Student: Our target is riboflavin kinase from Sauria, the enzyme that phosphorylates vitamin B2, and this chain may be only one domain of it. The binder is a 68-residue minibinder. Here are the two chains.
Target sequence: MRRTVAAAAAGFGLRHRAARPRHGLAPVPTAGAMRHLPYFCRGEVVRGFGRGSKELGIPTANFSEQVVESFPSDISTGIYYGWACVGNGDVHKMVLSIGWNPYYKNVKKSVETHIIHTFKEDFYGEILSIAIVGYIRPEKNFDSLDELISEIQEDIAEAKRKLDLPEHLKLKEDNFFKMLGGTIVNGH
Starting design: MTKEQIKYLERAVKLLAKVDPEDFPWILSKIKRNVEHGTGDKELMEVLEVFKKMNLKEMKKMIKELKQ
How does the starting design sit?

Tutor: Mostly through its second helix. W26 is at the center, lying against the target's strand residues V95, L96, S97, E112, T113 and H114, plus T60. Around it, the binder's K30 pairs with the target's E112, R33 with E139, and E22 hydrogen-bonds to T118. On one flank, the binder's L15, I27 and I31 meet a greasy helical patch on the target: L145, L148, I149 and I152. On the other, N34 reaches the F142 loop. Remember that all of this is computed: nobody has made or tested any of these proteins, so structures and rankings alike are predictions. I'll call the best design so far the template, and each new design is compared with it.

Student: Start with L28Y together with N55Q, one substitution in helix 2 and one in a loop.

Tutor: That design ranks level with the template, which stays. L28 only grazes the target's F49, whereas Y28 hydrogen-bonds to the target's E55 and rests on L56. N55 sits against that same L56, and Q55 touches it only lightly. The binder's R11 also gains a salt bridge with D146. Perhaps the contacts gained and lost at this edge roughly cancel.

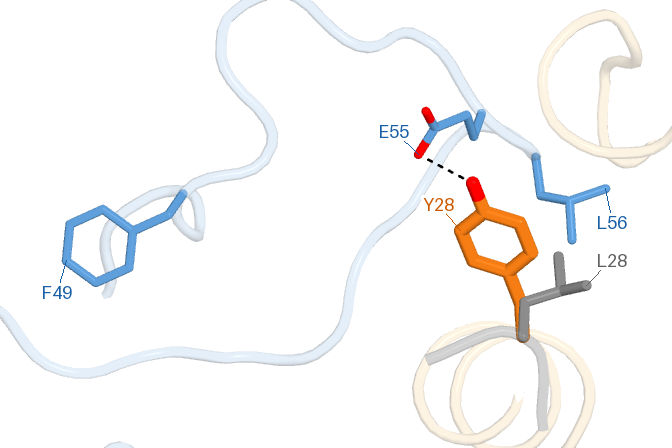
L28Y in close-up, with the old side chain gray, the new one orange and the target's F49, E55 and L56 blue. In every panel, a dashed line is a polar contact in that particular model; a bond that most other predictions lack is treated as absent in the text.

Student: What about W26F, right at the center?

Tutor: No real change in rank, so the tryptophan stays. F26 keeps the target's V95, S97 and H114 and adds I152, but gives up T60, L96, E112 and T113. K30 swaps its salt bridge with E112 for packing on L148. A smaller aromatic ring probably still fills enough of this site.

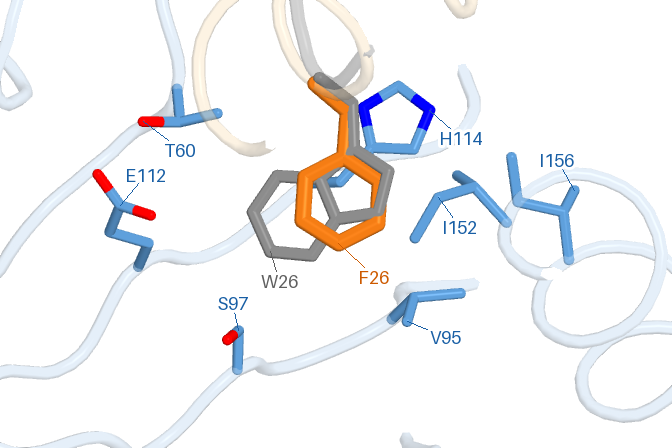
W26F in close-up, beside the target's T60, V95, S97, E112, H114, I152 and I156.

Student: And E58D, in the last helix?

Tutor: It scores about the same, and the template is kept. Neither E58 nor D58 has a steady contact with the target, and the negative charge is unchanged, so little difference is expected. R11 again picks up a salt bridge with the target's D146, with no clear benefit to the ranking.

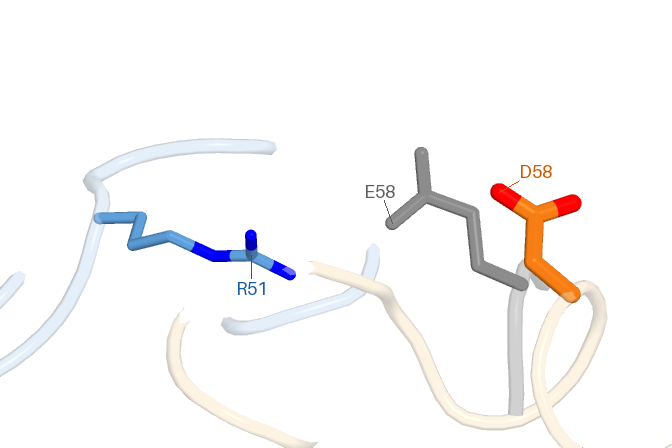
E58D in close-up, with the target's R51.

Student: Next, S29R, back in helix 2.

Tutor: Again there is nothing to separate it from the template, which carries on. S29 hydrogen-bonds to the target's E112; R29 forms a salt bridge with it instead and lies against it. Opposite charges suit each other, but E112 is already paired with the binder's K30, which may be why another positive charge adds little. W26 also loses L96, and R33 loses G99.

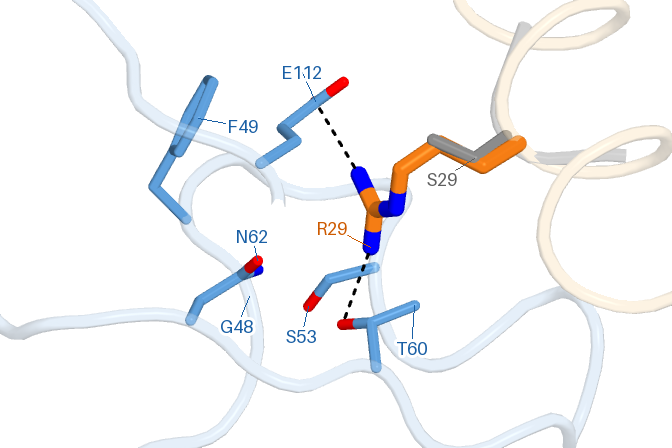
S29R in close-up, with the target's G48, F49, S53, T60, N62 and E112.

Student: How does N34L do?

Tutor: It ranks worse, so N34 is retained. N34 rests on the target's N141 and F142 and hydrogen-bonds to the backbone of F142. L34 has only glancing contact with those two and L148. Leucine's side chain can't hydrogen-bond, and the loss of that bond is a likely reason for the drop.

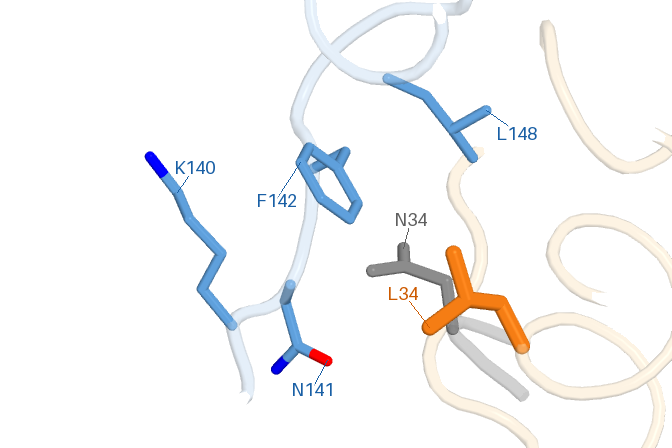
N34L in close-up, with the target's K140, N141, F142 and L148.

Student: Now K30S and M54D together.

Tutor: This pair comes out even with the template and isn't adopted. K30 has a hydrogen bond to the target's S97, a salt bridge with E112 and packing on I152. S30 keeps only I152, adding L148. M54 brushes the target's L56, while D54 brushes E55. Meanwhile R33 moves to pair with E112, leaving G99, S110 and the backbone of W100, and L44 gains F142 and L148. R33 may be standing in for the missing lysine charge.

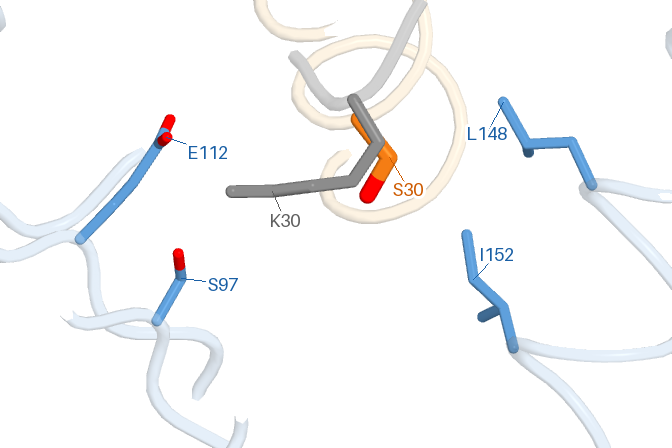
K30S in close-up, with the target's S97, E112, L148 and I152.

Student: Try E22N with W26Q.

Tutor: This design falls below the template, which remains in place. E22 packs on the target's I116 and H117 and hydrogen-bonds to T118, both side chain and backbone; N22 just grazes T118. W26 gives way to a Q26 that holds H114, I152 and I156 but leaves the rest of the strand surface. Glutamine lacks the broad aromatic face of tryptophan, which may matter here, though the two substitutions can't be told apart.

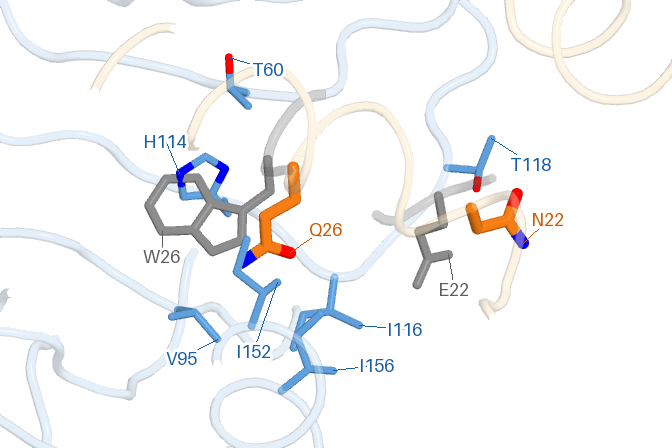
E22N and W26Q in close-up, with the target's T60, V95, H114, I116, T118, I152 and I156.

Student: What happens with L28V plus I31K?

Tutor: It ranks far worse, and neither substitution is kept. L28's light touch on the target's F49 disappears with V28. I31 packs on L145 and L148, but K31 holds only L148. Elsewhere, R33 loses G99 and N34 loses F142. A charged lysine is a poor match for a greasy patch, so I31K is the natural suspect, but this design doesn't isolate it.

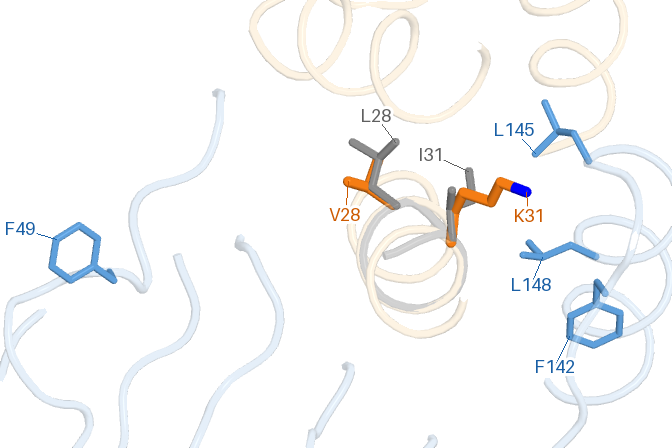
L28V and I31K in close-up, with the target's F49, F142, L145 and L148.

Student: And E36Q?

Tutor: It matches the template without beating it, so E36 stays. Both side chains pack on the target's P102, and the binder's K52 gains L56. Proline's side chain is uncharged, so losing the glutamate's charge probably costs little there.

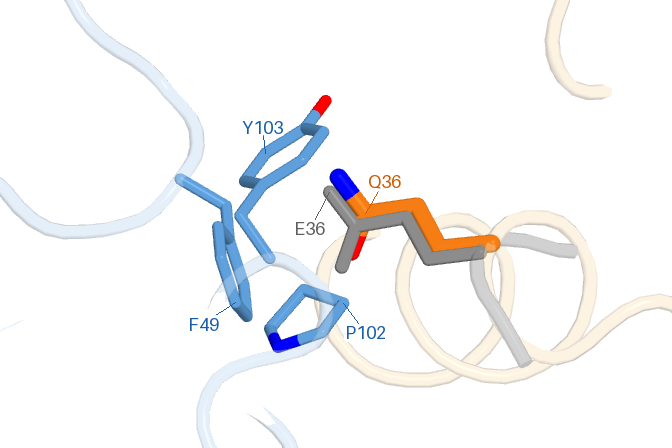
E36Q in close-up, with the target's F49, P102 and Y103.

Student: V19W puts a large ring in the loop before helix 2. Where does that land?

Tutor: Below the template, which is unchanged. V19 has faint contact with the target's I149 and Q153, while W19 packs on I149, I152, Q153 and I156. That looks like a gain, but the binder's I27 loses both I149 and I152. The bulky ring seems to take space that I27 was using.

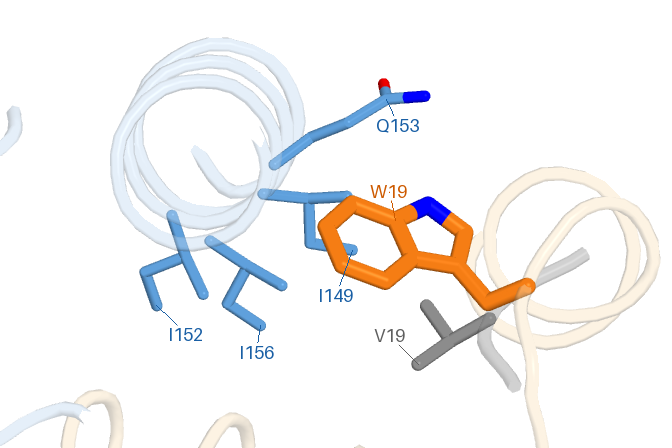
V19W in close-up, with the target's I149, I152, Q153 and I156.

Student: Then L16V with V47T.

Tutor: That one also ranks worse, and both original residues stay. L16 packs on the target's I149, and the shorter V16 no longer holds it. V47's slight touch on L145 vanishes with T47. I27 loses I149 too, R33 loses G99 and H37 loses P102, while P25 gains L56. Less greasy surface against the target's helix could explain the drop, but not which substitution is responsible.

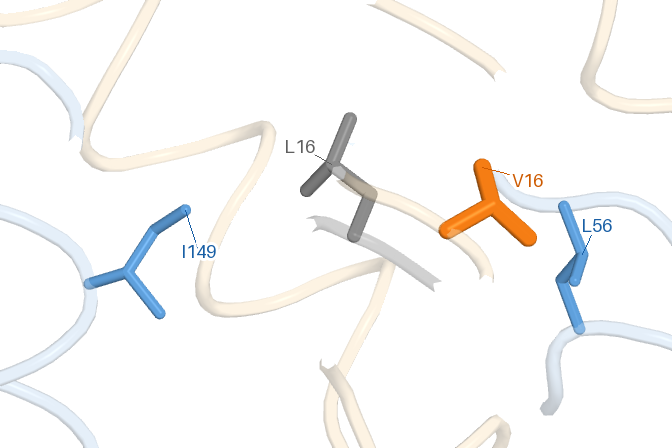
L16V in close-up, with the target's L56 and I149.

Student: How about D23E, which only lengthens an acid?

Tutor: It ranks better, so E23 enters the template. The contacts don't explain why. D23 hydrogen-bonds to the target's H114 and packs on I156; E23 keeps only I156. Its neighbor E22 loses I116, H117 and the hydrogen bond to T118's side chain, though it now packs on T118, and K30 gains L148.

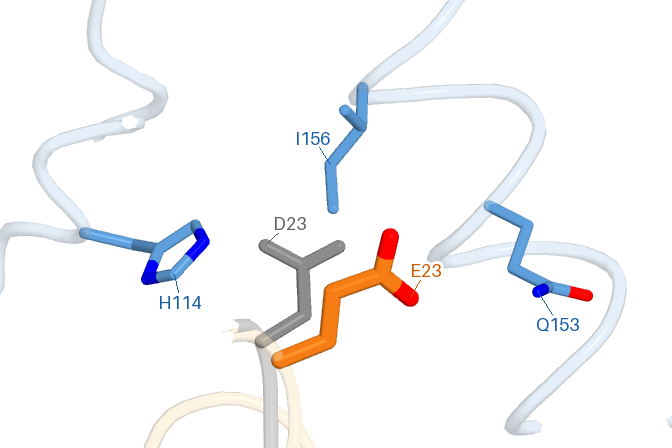
D23E in close-up, with the target's H114, Q153 and I156.

Student: With E23 in place, try R33Y.

Tutor: The ranking barely moves, so R33 stays. R33 hydrogen-bonds to the backbone of the target's W100 and pairs with E139. Y33 keeps the W100 bond and packs on G99 and E139, but has no charge for a salt bridge. H37 gains P102 and its own bond to W100's backbone, while K30 loses its salt bridge with E112. Tyrosine's mix of ring and polar group may offset the lost charge.

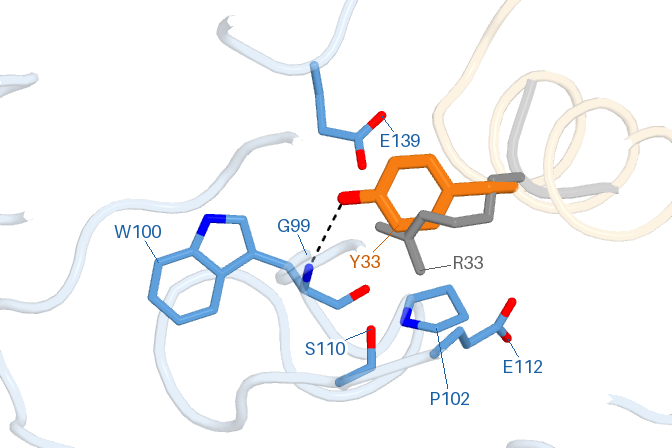
R33Y in close-up, with the target's G99, W100, P102, S110, E112 and E139.

Student: G38Q, near the end of helix 2?

Tutor: It scores above the template, and Q38 is carried forward alongside E23. G38 has no steady contact; Q38 hydrogen-bonds to the backbone of the target's F142. The whole pose also shifts: Y8 and R11 now pack on L145 and L15 on I149, while E22 loses T118, P25 loses I58 and K30 loses L148. Glycine has no side chain to reach with, so the new bond plausibly helps, though the shift may contribute too.

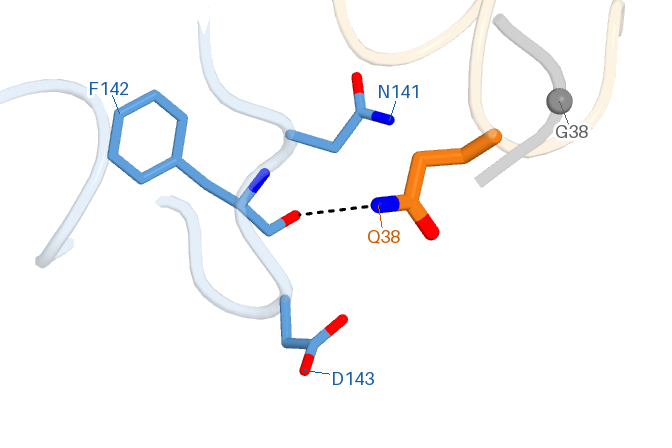
G38Q in close-up, with the target's N141, F142 and D143.

Student: Back to position 23, then: E23Q?

Tutor: It draws level with the template, and E23 is kept. Q23 packs on the target's I156 just as E23 does. Nearby, E22 trades its H117 contacts for I58 and a hydrogen bond to T118, and P25 gains F49. Since glutamine is uncharged, the negative charge at 23 appears to matter little in this template.

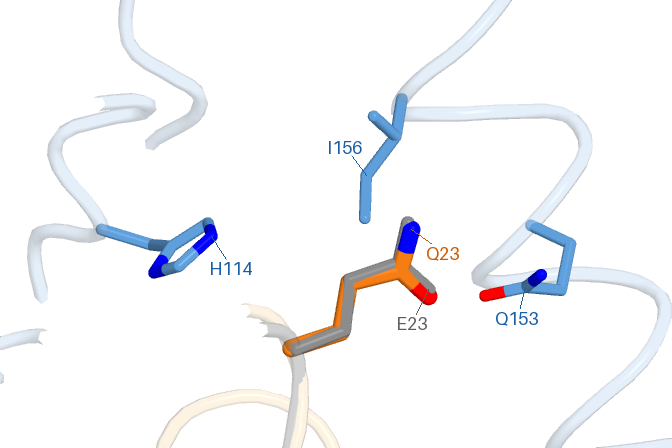
E23Q in close-up, with the target's H114, Q153 and I156.

Student: And W26V?

Tutor: It ranks far worse, and W26 remains. In this template W26 covers the target's V95, L96, S97, E112 and H114. V26 retains H114 and adds I116 and I156, but abandons the others. The pose shifts, and S29 and K30 both lose their bonds to E112, despite a new salt bridge from E23 to the target's K160. Valine is probably too small, and lacks the ring, to cover this surface.

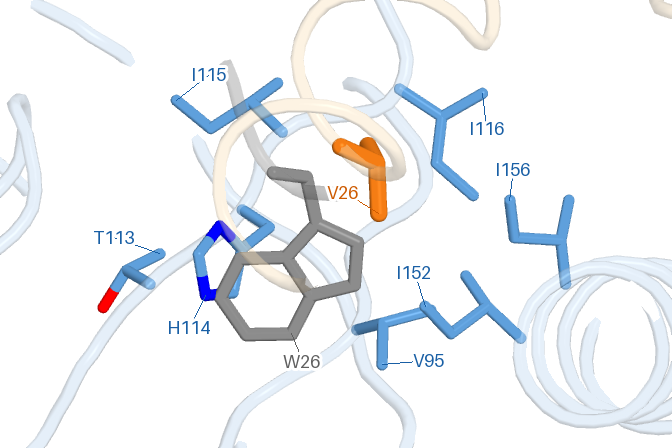
W26V in close-up, with the target's V95, T113, H114, I115, I116, I152 and I156.

Student: What if E23D is combined with K52R?

Tutor: The pair ranks better, and both substitutions join the template. D23 packs on the target's I156 as E23 did and regains the hydrogen bond to H114. K52 only skims T60 and E112, whereas R52 hydrogen-bonds to T60 and forms a salt bridge with E112. E22 also regains I116 and T118's side chain. The extra charge pairing may help, but the credit can't be divided between the two.

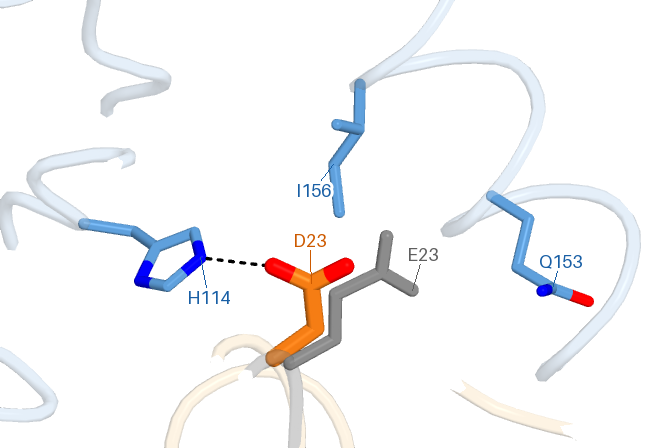
E23D in close-up, with the target's H114, Q153 and I156.

Student: So which design is best overall, and how does it differ from the start?

Tutor: This last one. It ranks far better than the starting design, and its modelled interface is a confident one. Position 23 has returned to the original aspartate, so only G38Q and K52R separate it from the start.
Final design: MTKEQIKYLERAVKLLAKVDPEDFPWILSKIKRNVEHQTGDKELMEVLEVFRKMNLKEMKKMIKELKQ

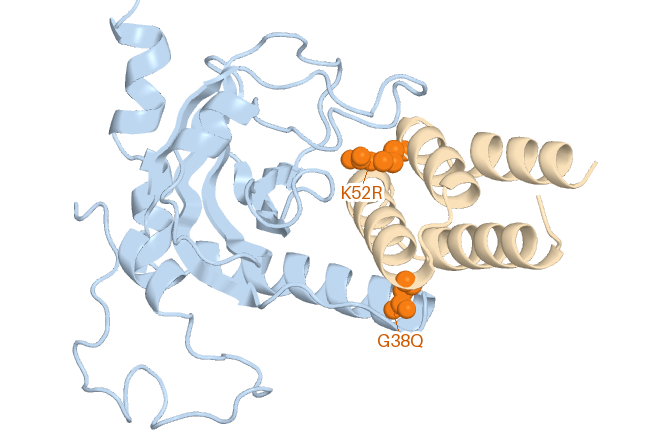
The whole final complex, with the target pale blue, the binder pale orange and the side chains that differ from the start shown as orange spheres.

Student: What does this target want from a binder, then?

Tutor: The predictions favor an aromatic residue at 26, over the strand surface around V95, S97 and H114: tryptophan and phenylalanine rank alike, valine far worse, and glutamine worse alongside E22N. They favor side chains that can hydrogen-bond to the F142 loop, with asparagine at 34 and glutamine at 38. Facing the target's L145, L148 and I149, greasy residues at 15, 16, 27 and 31 look suitable. Avoid a lysine at 31 or a trimmed side chain at 16, though both were tried only in pairs, and avoid a bulky ring at 19 that disturbs I27.

The target's E112 attracts positive charge, and arginine at 52 is promising, but it arrived together with E23D. More charge there isn't always better: S29R changes nothing, and K30S with M54D holds level. Position 33 accepts arginine or tyrosine. At 23, aspartate, glutamate and glutamine can all serve, with the preference depending on the rest of the design. Positions 36 and 58 tolerate the small changes tried. Finally, don't just count contacts: V19W gains several and ranks worse, while D23E loses some and ranks better.